Q: The target is a DUF192 domain-containing protein from Roseibium aggregatum: MAAGGEIPLPTEDLTIATEKGPQQFTVEVAATDEQKAKGLMFRERMALNQGMLFLFQAAGERYFWMKNTPLSLDIIFIDDRGSIISIAEGTTPYSETVIPSQGAAKYVLELLAGTSRRLGIKPGDQVQSSSIK

The starting nanobody is: QVQLVESGGGLVQPGGSLRLSCAASRSISSFIAMGWYRQAPGKERESVASHFVDGTIKYADSVKGRFTISRDNAKNTVYLQMNSLKPEDTAVYYCTTLRPNTGRYSWGQGTQVTVSS

Here is the predicted structure of the unmutated complex.
Amino acid sequence: MAAGGEIPLPTEDLTIATEKGPQQFTVEVAATDEQKAKGLMFRERMALNQGMLFLFQAAGERYFWMKNTPLSLDIIFIDDRGSIISIAEGTTPYSETVIPSQGAAKYVLELLAGTSRRLGIKPGDQVQSSSIK
Amino acid sequence: QVQLVESGGGLVQPGGSLRLSCAASRSISSFIAMGWYRQAPGKERESVASHFVDGTIKYADSVKGRFTISRDNAKNTVYLQMNSLKPEDTAVYYCTTLRPNTGRYSWGQGTQVTVSS
């Protein structure tokens, strides 16, 4: 349940196909500009199997930051075919450093920091969910 | 929503200088980047210079060494100092902002820069 007067985002199941097998998550979906701009700002807790999936209308270079974001995250950039382009691992909480996608991304997935290394998630891995088509 | 007010365009001789200004109606620290695009007659709009909130600056190859982008957060203003202007720099120059995480650009109305002898 969303904290403190916020409207809950929709959720969906998401799977990453890795060398260690499928890795499953339940992700909140940020689709509108307002939802994406807020992201995980002010979020103080998130379960290891949870995350946030950001949806864009078209593939393009993406620029993210950790402003107002207490959790350290792995930010995973995903192309229009559902393949991981790049991963910014272990991002610094509250940092306004600009984090580029380093390629044309149509989706961005935020997970708790360390998840990618722990589960063997790497560029080239395929991401599947009902929103990634 | 942000309003962008551009100024400083005009007619100038080759080799001359102009300084463009773009005042934003909101704190420019709330945008991940601000910058300038230009569009010459019959050409597509192209990036000229971008100033990211973390201090990163990018320039188009055609303007490196001649143009300087800067920002004044206290005045919510971004500047483009254009030196050694060439006829090829003739274009409408647009101030832009990029909102964080959304990928959406906001645009000013544009200001004409004409470089001719």
């Amino acid at each position: 349940m969303a904290a403190g007067g916020e409207i809950p985002l929709p959720t969906e199941d998401l799977t990453i196909a890795t060398e260690k097998g499928p890795q499953q998550f339940t992700v909140e979906v940020a689709a509108t500009d307002e939802q994406k701009a807020k992201g995980l700002m002010f979020r103080e807790r998130m379960a290891l199997n949870q995350g946030m999936l950001f949806l864009f209308q078209a593939a393009g270079e993406r620029y993210f930051w950790m402003k107002n974001t207490p959790l350290s995250l792995d930010i995973i950039f995903i192309d229009d075919r559902g393949s991981i382009i790049s991963i910014a691992e272990g991002t610094t909480p509250y940092s306004e450093t600009v984090i580029p996608s380093q390629g044309a991304a149509k989706y961005v997935l935020e997970l708790l920091a360390g998840t990618s290394r722990r589960l063997g998630i790497k560029p080239g891995d395929q991401v599947q969910s009902s929103s990634i088509k | 929503q942000v309003q962008l007010v551009e100024s400083g365009g005009g007619l100038v001789q080759p080799g001359g200088s102009l300084r463009l200004s773009c005042a934003a109606s909101r704190s420019i620290s709330s945008f991940i980047a601000m910058g300038w695009y230009r569009q010459a007659p019959g050409k597509e709009r192209e990036s000229v210079a971008s100033h990211f909130v973390d201090g990163t600056i990018k320039y188009a190859d055609s303007v490196k060494g001649r143009f300087t982008i800067s920002r004044d957060n206290a005045k919510n203003t971004v500047y483009l100092q254009m030196n050694s202007l060439k006829p090829e720099d003739t274009a409408v120059y647009y101030c832009t902002t990029l909102r964080p995480n959304t990928g959406r650009y906001s645009w000013g109305q544009g200001t004409q820069v004409t470089v001719s002898s």

A: Every structure and every effect on binding discussed here is computed rather than measured.

Q: Numbering each chain sequentially, what does T56L in the binder's CDR2 do?

A: The predicted effect is neutral. Neither the threonine nor the leucine version has a reliable placement on the target, so there are no contacts to compare. The starting design remains the baseline, the best design so far, on which each mutant is built.

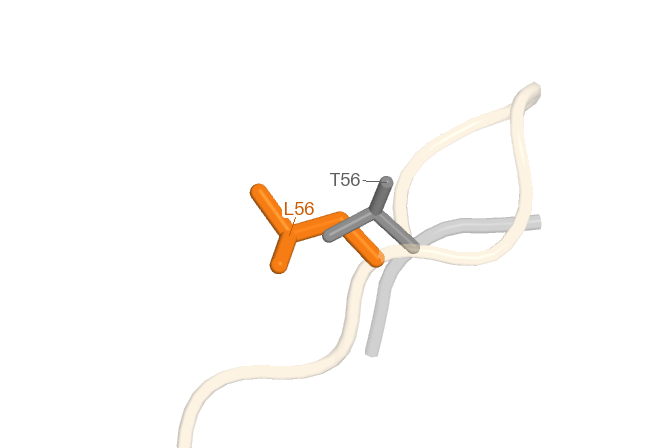
T56L is shown with the old side chain in gray and the new in orange, with no target residue (otherwise blue) near enough to draw. These views use one predicted model apiece and draw its polar contacts as dashes; the discussion ignores those that don't recur across predictions.

Q: What about L98F, in CDR3?

A: This swap is predicted to diminish binding, so Leu98 stays. An aromatic ring replaces a branched aliphatic side chain, but with the binding mode uncertain for both, contacts cannot explain the result.

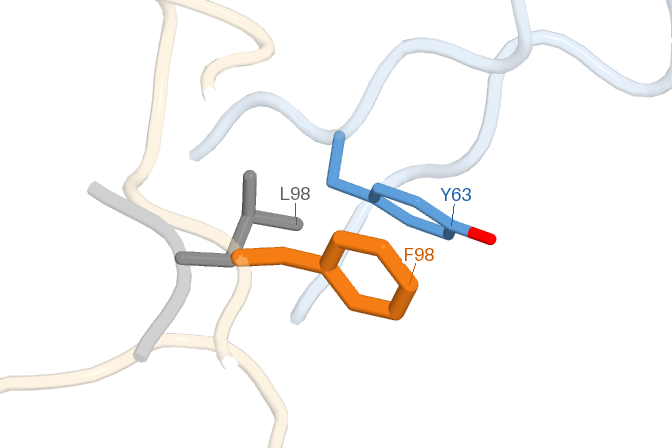
L98F is shown with target Tyr63.

Q: How does S30P, in CDR1, fare?

A: It is predicted to boost binding and becomes the baseline. The nanobody now takes a well-defined position on the target, although Pro30 itself makes no consistent contact. Proline restricts the backbone, so it may help indirectly by favoring a CDR1 shape that suits the interface.

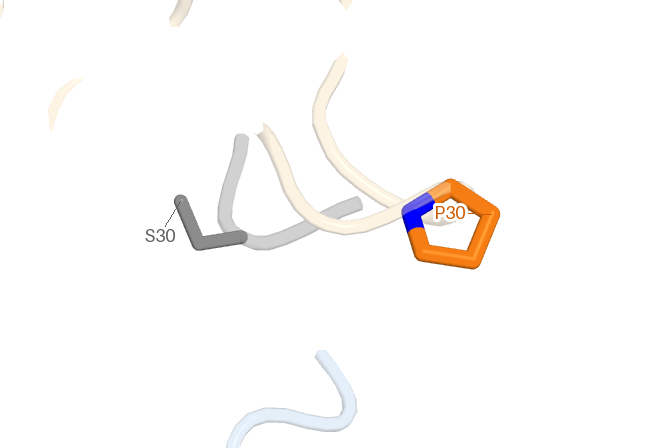
S30P is shown with the old binder laid onto the new pose and no target residue within drawing range.

Q: With Pro30 in place, what does R104Y in CDR3 do?

A: The predicted effect is strongly negative. The binder's Arg104 lies against Asp33, in a target helix, and forms a salt bridge with it. With tyrosine, the complex loses its defined arrangement. Losing the charge pair may contribute in this baseline, though a poor fit for the rigid ring could matter as much.

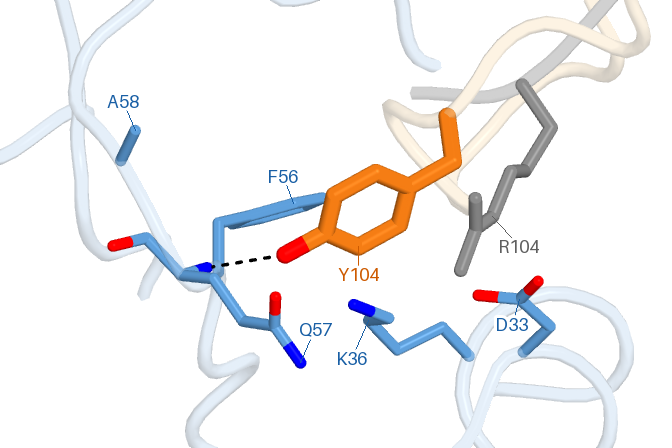
R104Y is shown with target Asp33, Lys36, Phe56, Gln57 and Ala58.

Q: And R104D at the same position?

A: It is predicted to destabilize the complex severely, leaving no dependable binding mode. Aspartate would put a negative charge near target Asp33, plausibly turning attraction into repulsion. The baseline keeps Arg104.

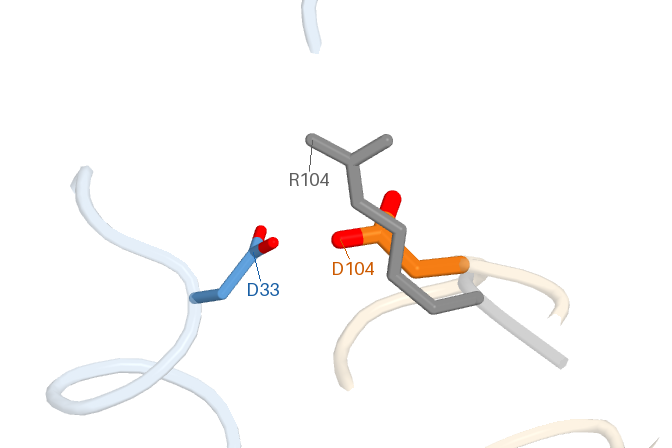
R104D is shown with target Asp33.

Q: What does L98F do on the Pro30 baseline?

A: Here it is predicted to diminish binding sharply and is dropped. The binder's Leu98 rests against Tyr63 in a target loop, whereas the phenylalanine mutant cannot be placed with confidence. Both side chains are hydrophobic, which suggests that size and shape matter at this spot.

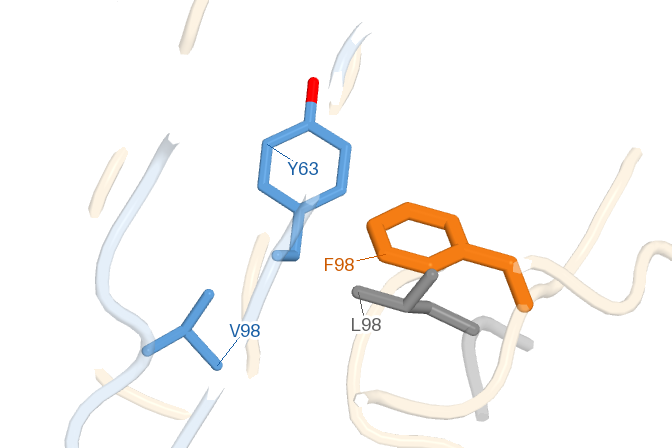
L98F is shown with target Tyr63 and Val98.

Q: What happens with G103H, also in CDR3?

A: The predicted effect is large and negative, so Gly103 stays. The glycine only grazes target Phe56 and Arg62, and with histidine no clear binding mode emerges. There may be too little room for a ring, or the loop may need a backbone conformation that glycine adopts more easily.

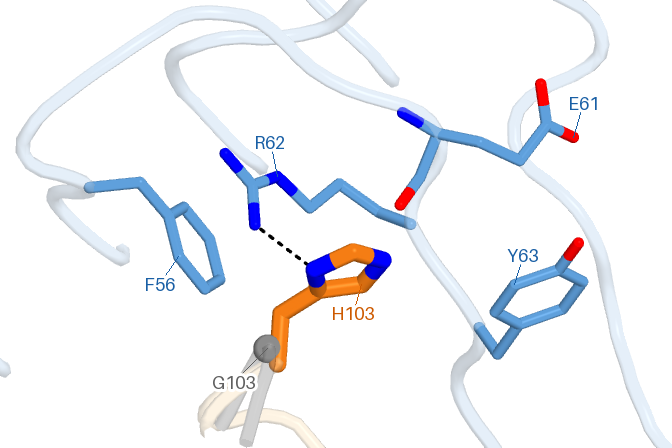
G103H is shown with target Phe56, Glu61, Arg62 and Tyr63.

Q: How about N101H, in the middle of CDR3?

A: It is predicted to stabilize the complex and is carried forward. The binder's Asn101 hydrogen-bonds to the backbone of target Lys36 and Trp65, leans on Phe64, and shares a main-chain hydrogen bond with Tyr63. Histidine keeps all of this and adds packing against target Lys36, probably because its ring offers more surface while retaining polar nitrogens.

Elsewhere, binder Val53 now meets target Trp65, binder Asp54 hydrogen-bonds to the backbone of target Val98, and binder Arg99 forms a salt bridge with target Glu34.

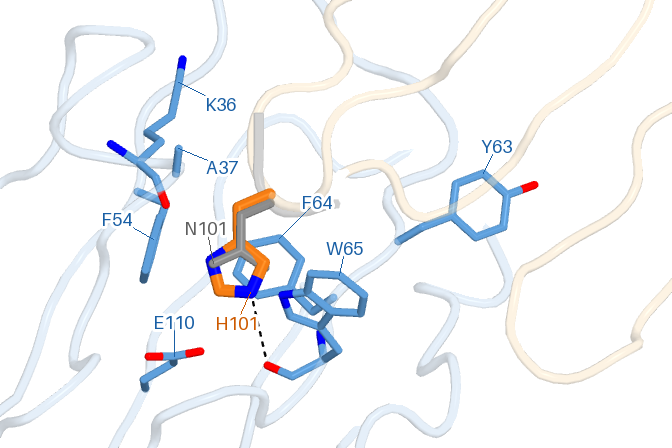
N101H is shown with target Lys36, Ala37, Phe54, Tyr63, Phe64, Trp65 and Glu110.

Q: What does R99I do in that same loop?

A: The swap is predicted to diminish binding. Arg99 pairs with Glu34 on the target helix, while isoleucine makes no lasting contact. A shorter, uncharged side chain cannot form that salt bridge, which likely explains the loss. The His101 baseline stands.

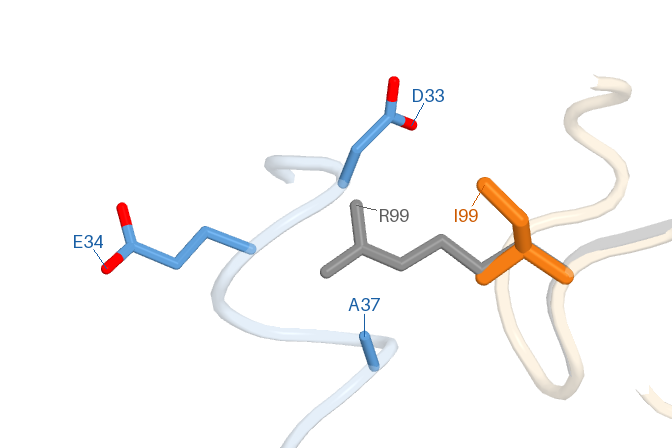
R99I is shown with target Asp33, Glu34 and Ala37.

Q: And next door, L98G?

A: This mutant is predicted to destabilize the complex greatly and is set aside. Glycine removes the side chain that sits against target Tyr63, and the nanobody's placement becomes uncertain. Lost packing and a floppier CDR3 could both be responsible.

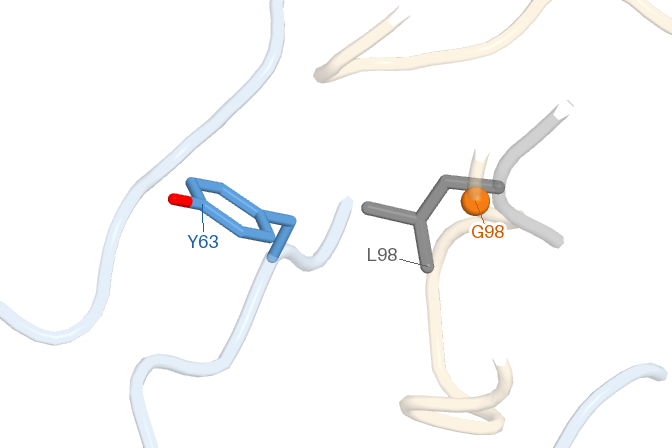
L98G is shown with target Tyr63.

Q: What comes of I32D, in CDR1?

A: The predicted effect is heavily negative, so Ile32 stays. It nestles against target Tyr63, Trp65 and Val98, and the aspartate mutant finds no convincing position. Burying a charge against this largely nonpolar patch would strip away its water with little in return, a likely cause.

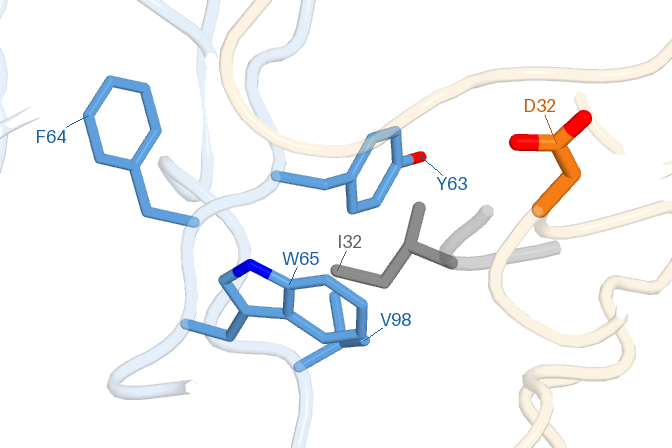
I32D is shown with target Tyr63, Phe64, Trp65 and Val98.

Q: How does P100A, in CDR3, fare?

A: It is predicted to boost binding and joins the baseline. Proline and alanine both contact target Trp65, so the local packing does not explain the gain. A hydrogen bond appears between the backbone of binder Ser29 and target Lys67. Perhaps removing the proline ring lets the loops settle a little differently.

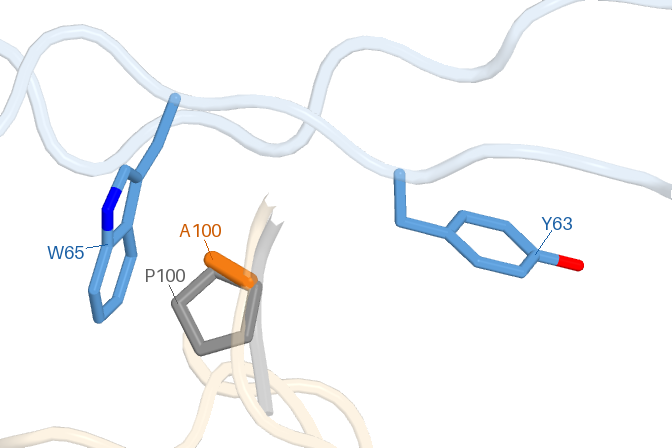
P100A is shown with target Tyr63 and Trp65.

Q: What does T56L do on this baseline?

A: Predicted binding is essentially unchanged, and Thr56 stays. Neither side chain holds a steady contact with the target here, so leucine's extra hydrophobic surface apparently has nothing to cover.

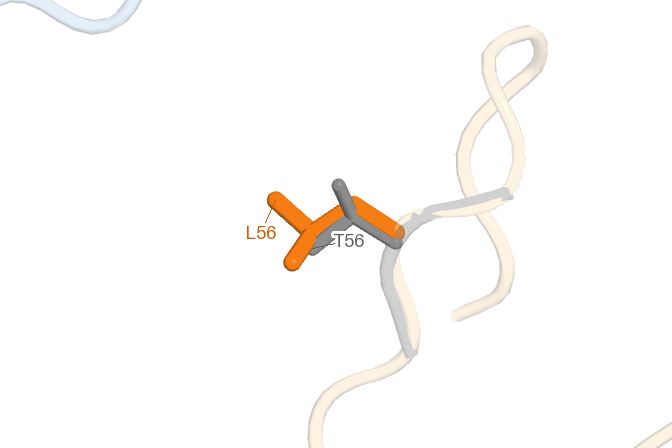
T56L is shown with no target residue close enough to draw.

Q: What about V53K/R104I, which changes CDR2 and CDR3 together?

A: The predicted effect is positive, and both swaps enter the baseline. Binder position 53 trades valine's packing against target Trp65 for a lysine salt bridge to target Glu96, despite the nearby positive charge of target Lys67. Ile104 gives up arginine's packing and salt bridge with target Asp33, so that pairing is dispensable in this combination.

Binder His101 also regains packing against target Lys36, which had lapsed, while binder Ser29 loses its bond to target Lys67 and binder Ile32 loses touch with target Phe64. The new salt bridge may outweigh the losses, but neither swap can be credited alone.

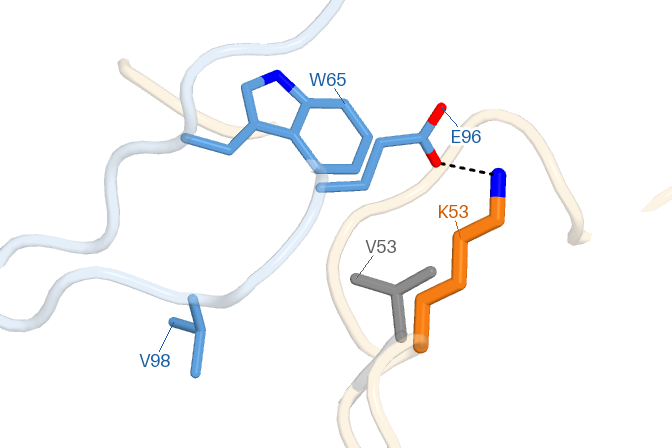
V53K is shown with target Trp65, Glu96 and Val98.

Q: What does the CDR3 pair L98W/A100N do?

A: Together they are predicted to diminish binding drastically, and neither is kept. Binder Leu98 and Ala100 lie against target Tyr63 and Trp65 respectively, and the mutant has no trustworthy placement. Tryptophan may be too bulky, as phenylalanine seems to be, or asparagine may sit poorly against an aromatic ring. Their effects cannot be separated.

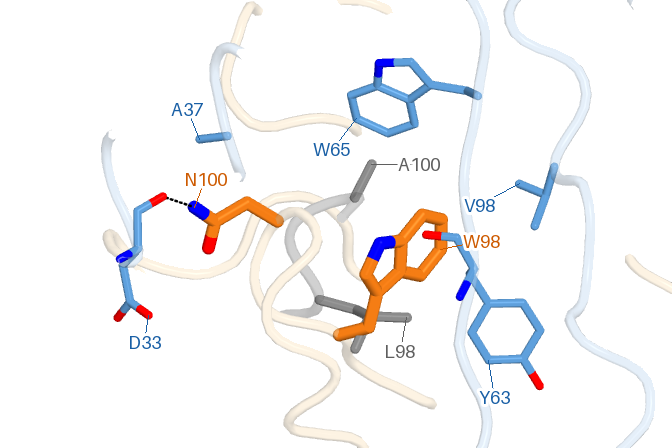
L98W/A100N is shown with target Asp33, Ala37, Tyr63, Trp65 and Val98.

Q: And K53R/L98N, in CDR2 and CDR3?

A: This pair is predicted to destabilize the complex, so the baseline holds. Like lysine, Arg53 pairs with target Glu96 and sits near target Lys67. Asn98 only brushes target Tyr63, where leucine packs, and binder His101 loses its packing against target Trp65. That points toward the polar swap at 98, though arginine could contribute.

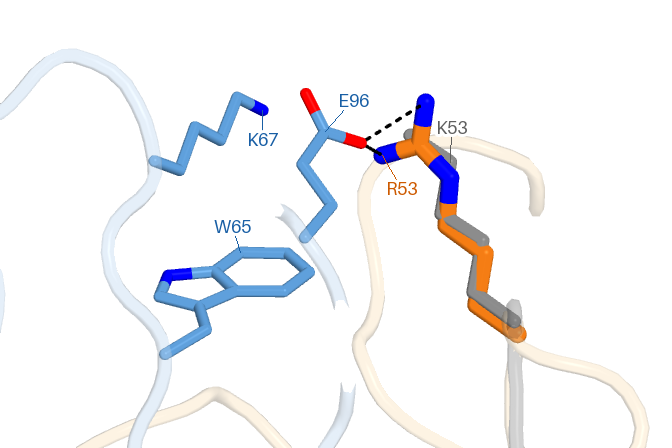
K53R is shown with target Trp65, Lys67 and Glu96.

Q: What happens with H101S, in CDR3?

A: The predicted effect is strongly negative, and His101 stays. Serine keeps the main-chain bond to target Tyr63 and the contact with Phe64. It loses histidine's hydrogen bonds to the target backbone at Lys36 and Trp65, along with packing against those residues and Phe54. It seems too short to span the site.

New contacts from binder Ser29, Lys53 and Ile104 to target Lys67, Trp65 and Asp33, respectively, do not compensate.

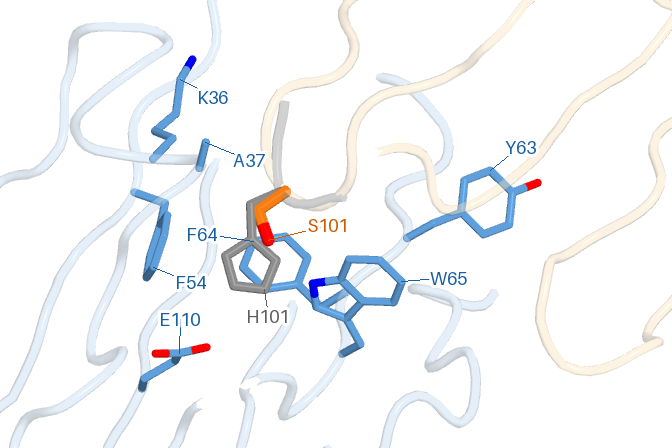
H101S is shown with target Lys36, Ala37, Phe54, Tyr63, Phe64, Trp65 and Glu110.

Q: How about I32L/H101I, in CDR1 and CDR3?

A: These swaps are predicted to diminish binding greatly and are dropped. No reliable binding mode remains. Isoleucine cannot make His101's side-chain hydrogen bonds, a plausible cause, but leucine's different branching could also disturb the fit against target Tyr63, Trp65 and Val98.

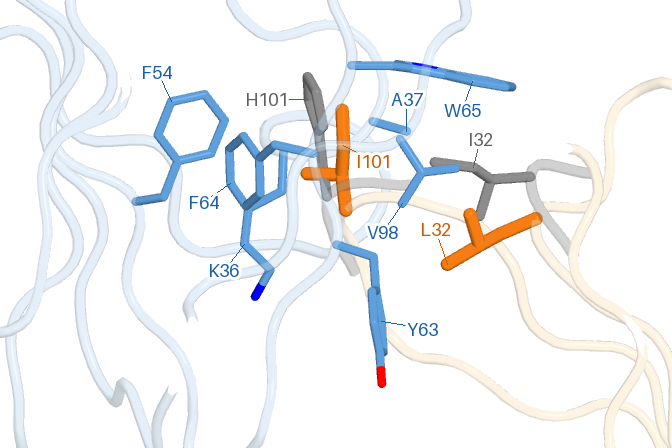
I32L/H101I is shown with target Lys36, Ala37, Phe54, Tyr63, Phe64, Trp65 and Val98.

Q: Which design comes out best overall?

A: The one carrying S30P/V53K/P100A/N101H/R104I. Together, these swaps are predicted to boost binding greatly over the start, with a confidently modelled interface. Its sequence is: QVQLVESGGGLVQPGGSLRLSCAASRSISPFIAMGWYRQAPGKERESVASHFKDGTIKYADSVKGRFTISRDNAKNTVYLQMNSLKPEDTAVYYCTTLRAHTGIYSWGQGTQVTVSS

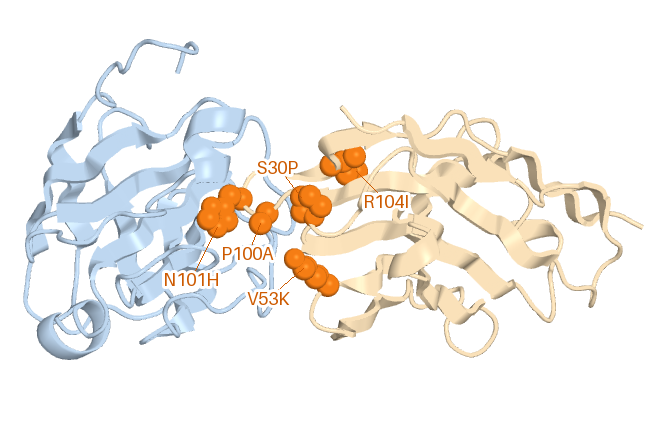
The whole complex is shown with the target in pale blue, the binder in pale orange and the side chains that differ from the start as orange spheres.

Q: So what does this target want from a binder?

A: The predictions favor histidine at binder position 101, where a polar ring can both hydrogen-bond to the target backbone at Lys36 and Trp65 and pack among the target's Phe54, Phe64 and Trp65. They also favor modest nonpolar side chains over the target's Tyr63, Trp65 and Val98 patch, supplied by binder Ile32, Leu98 and Ala100. Binder Phe52, Asp54, Thr56 and Lys58 add packing and hydrogen bonds around that patch in the final model, although leucine does about as well at 56.

Positive charges appear to suit binder positions 99 and 53, opposite target Glu34 and Glu96, though the evidence for Lys53 comes paired with Ile104. Binder Thr102 lies along the target helix, while Pro30 and Gly103 may support loop shape.

The predictions argue against a charge at binder position 32, an aromatic ring or glycine at 98 (and probably asparagine), losing the charge at 99, shrinking 101 to serine, adding bulk at 103, and tyrosine or aspartate at 104.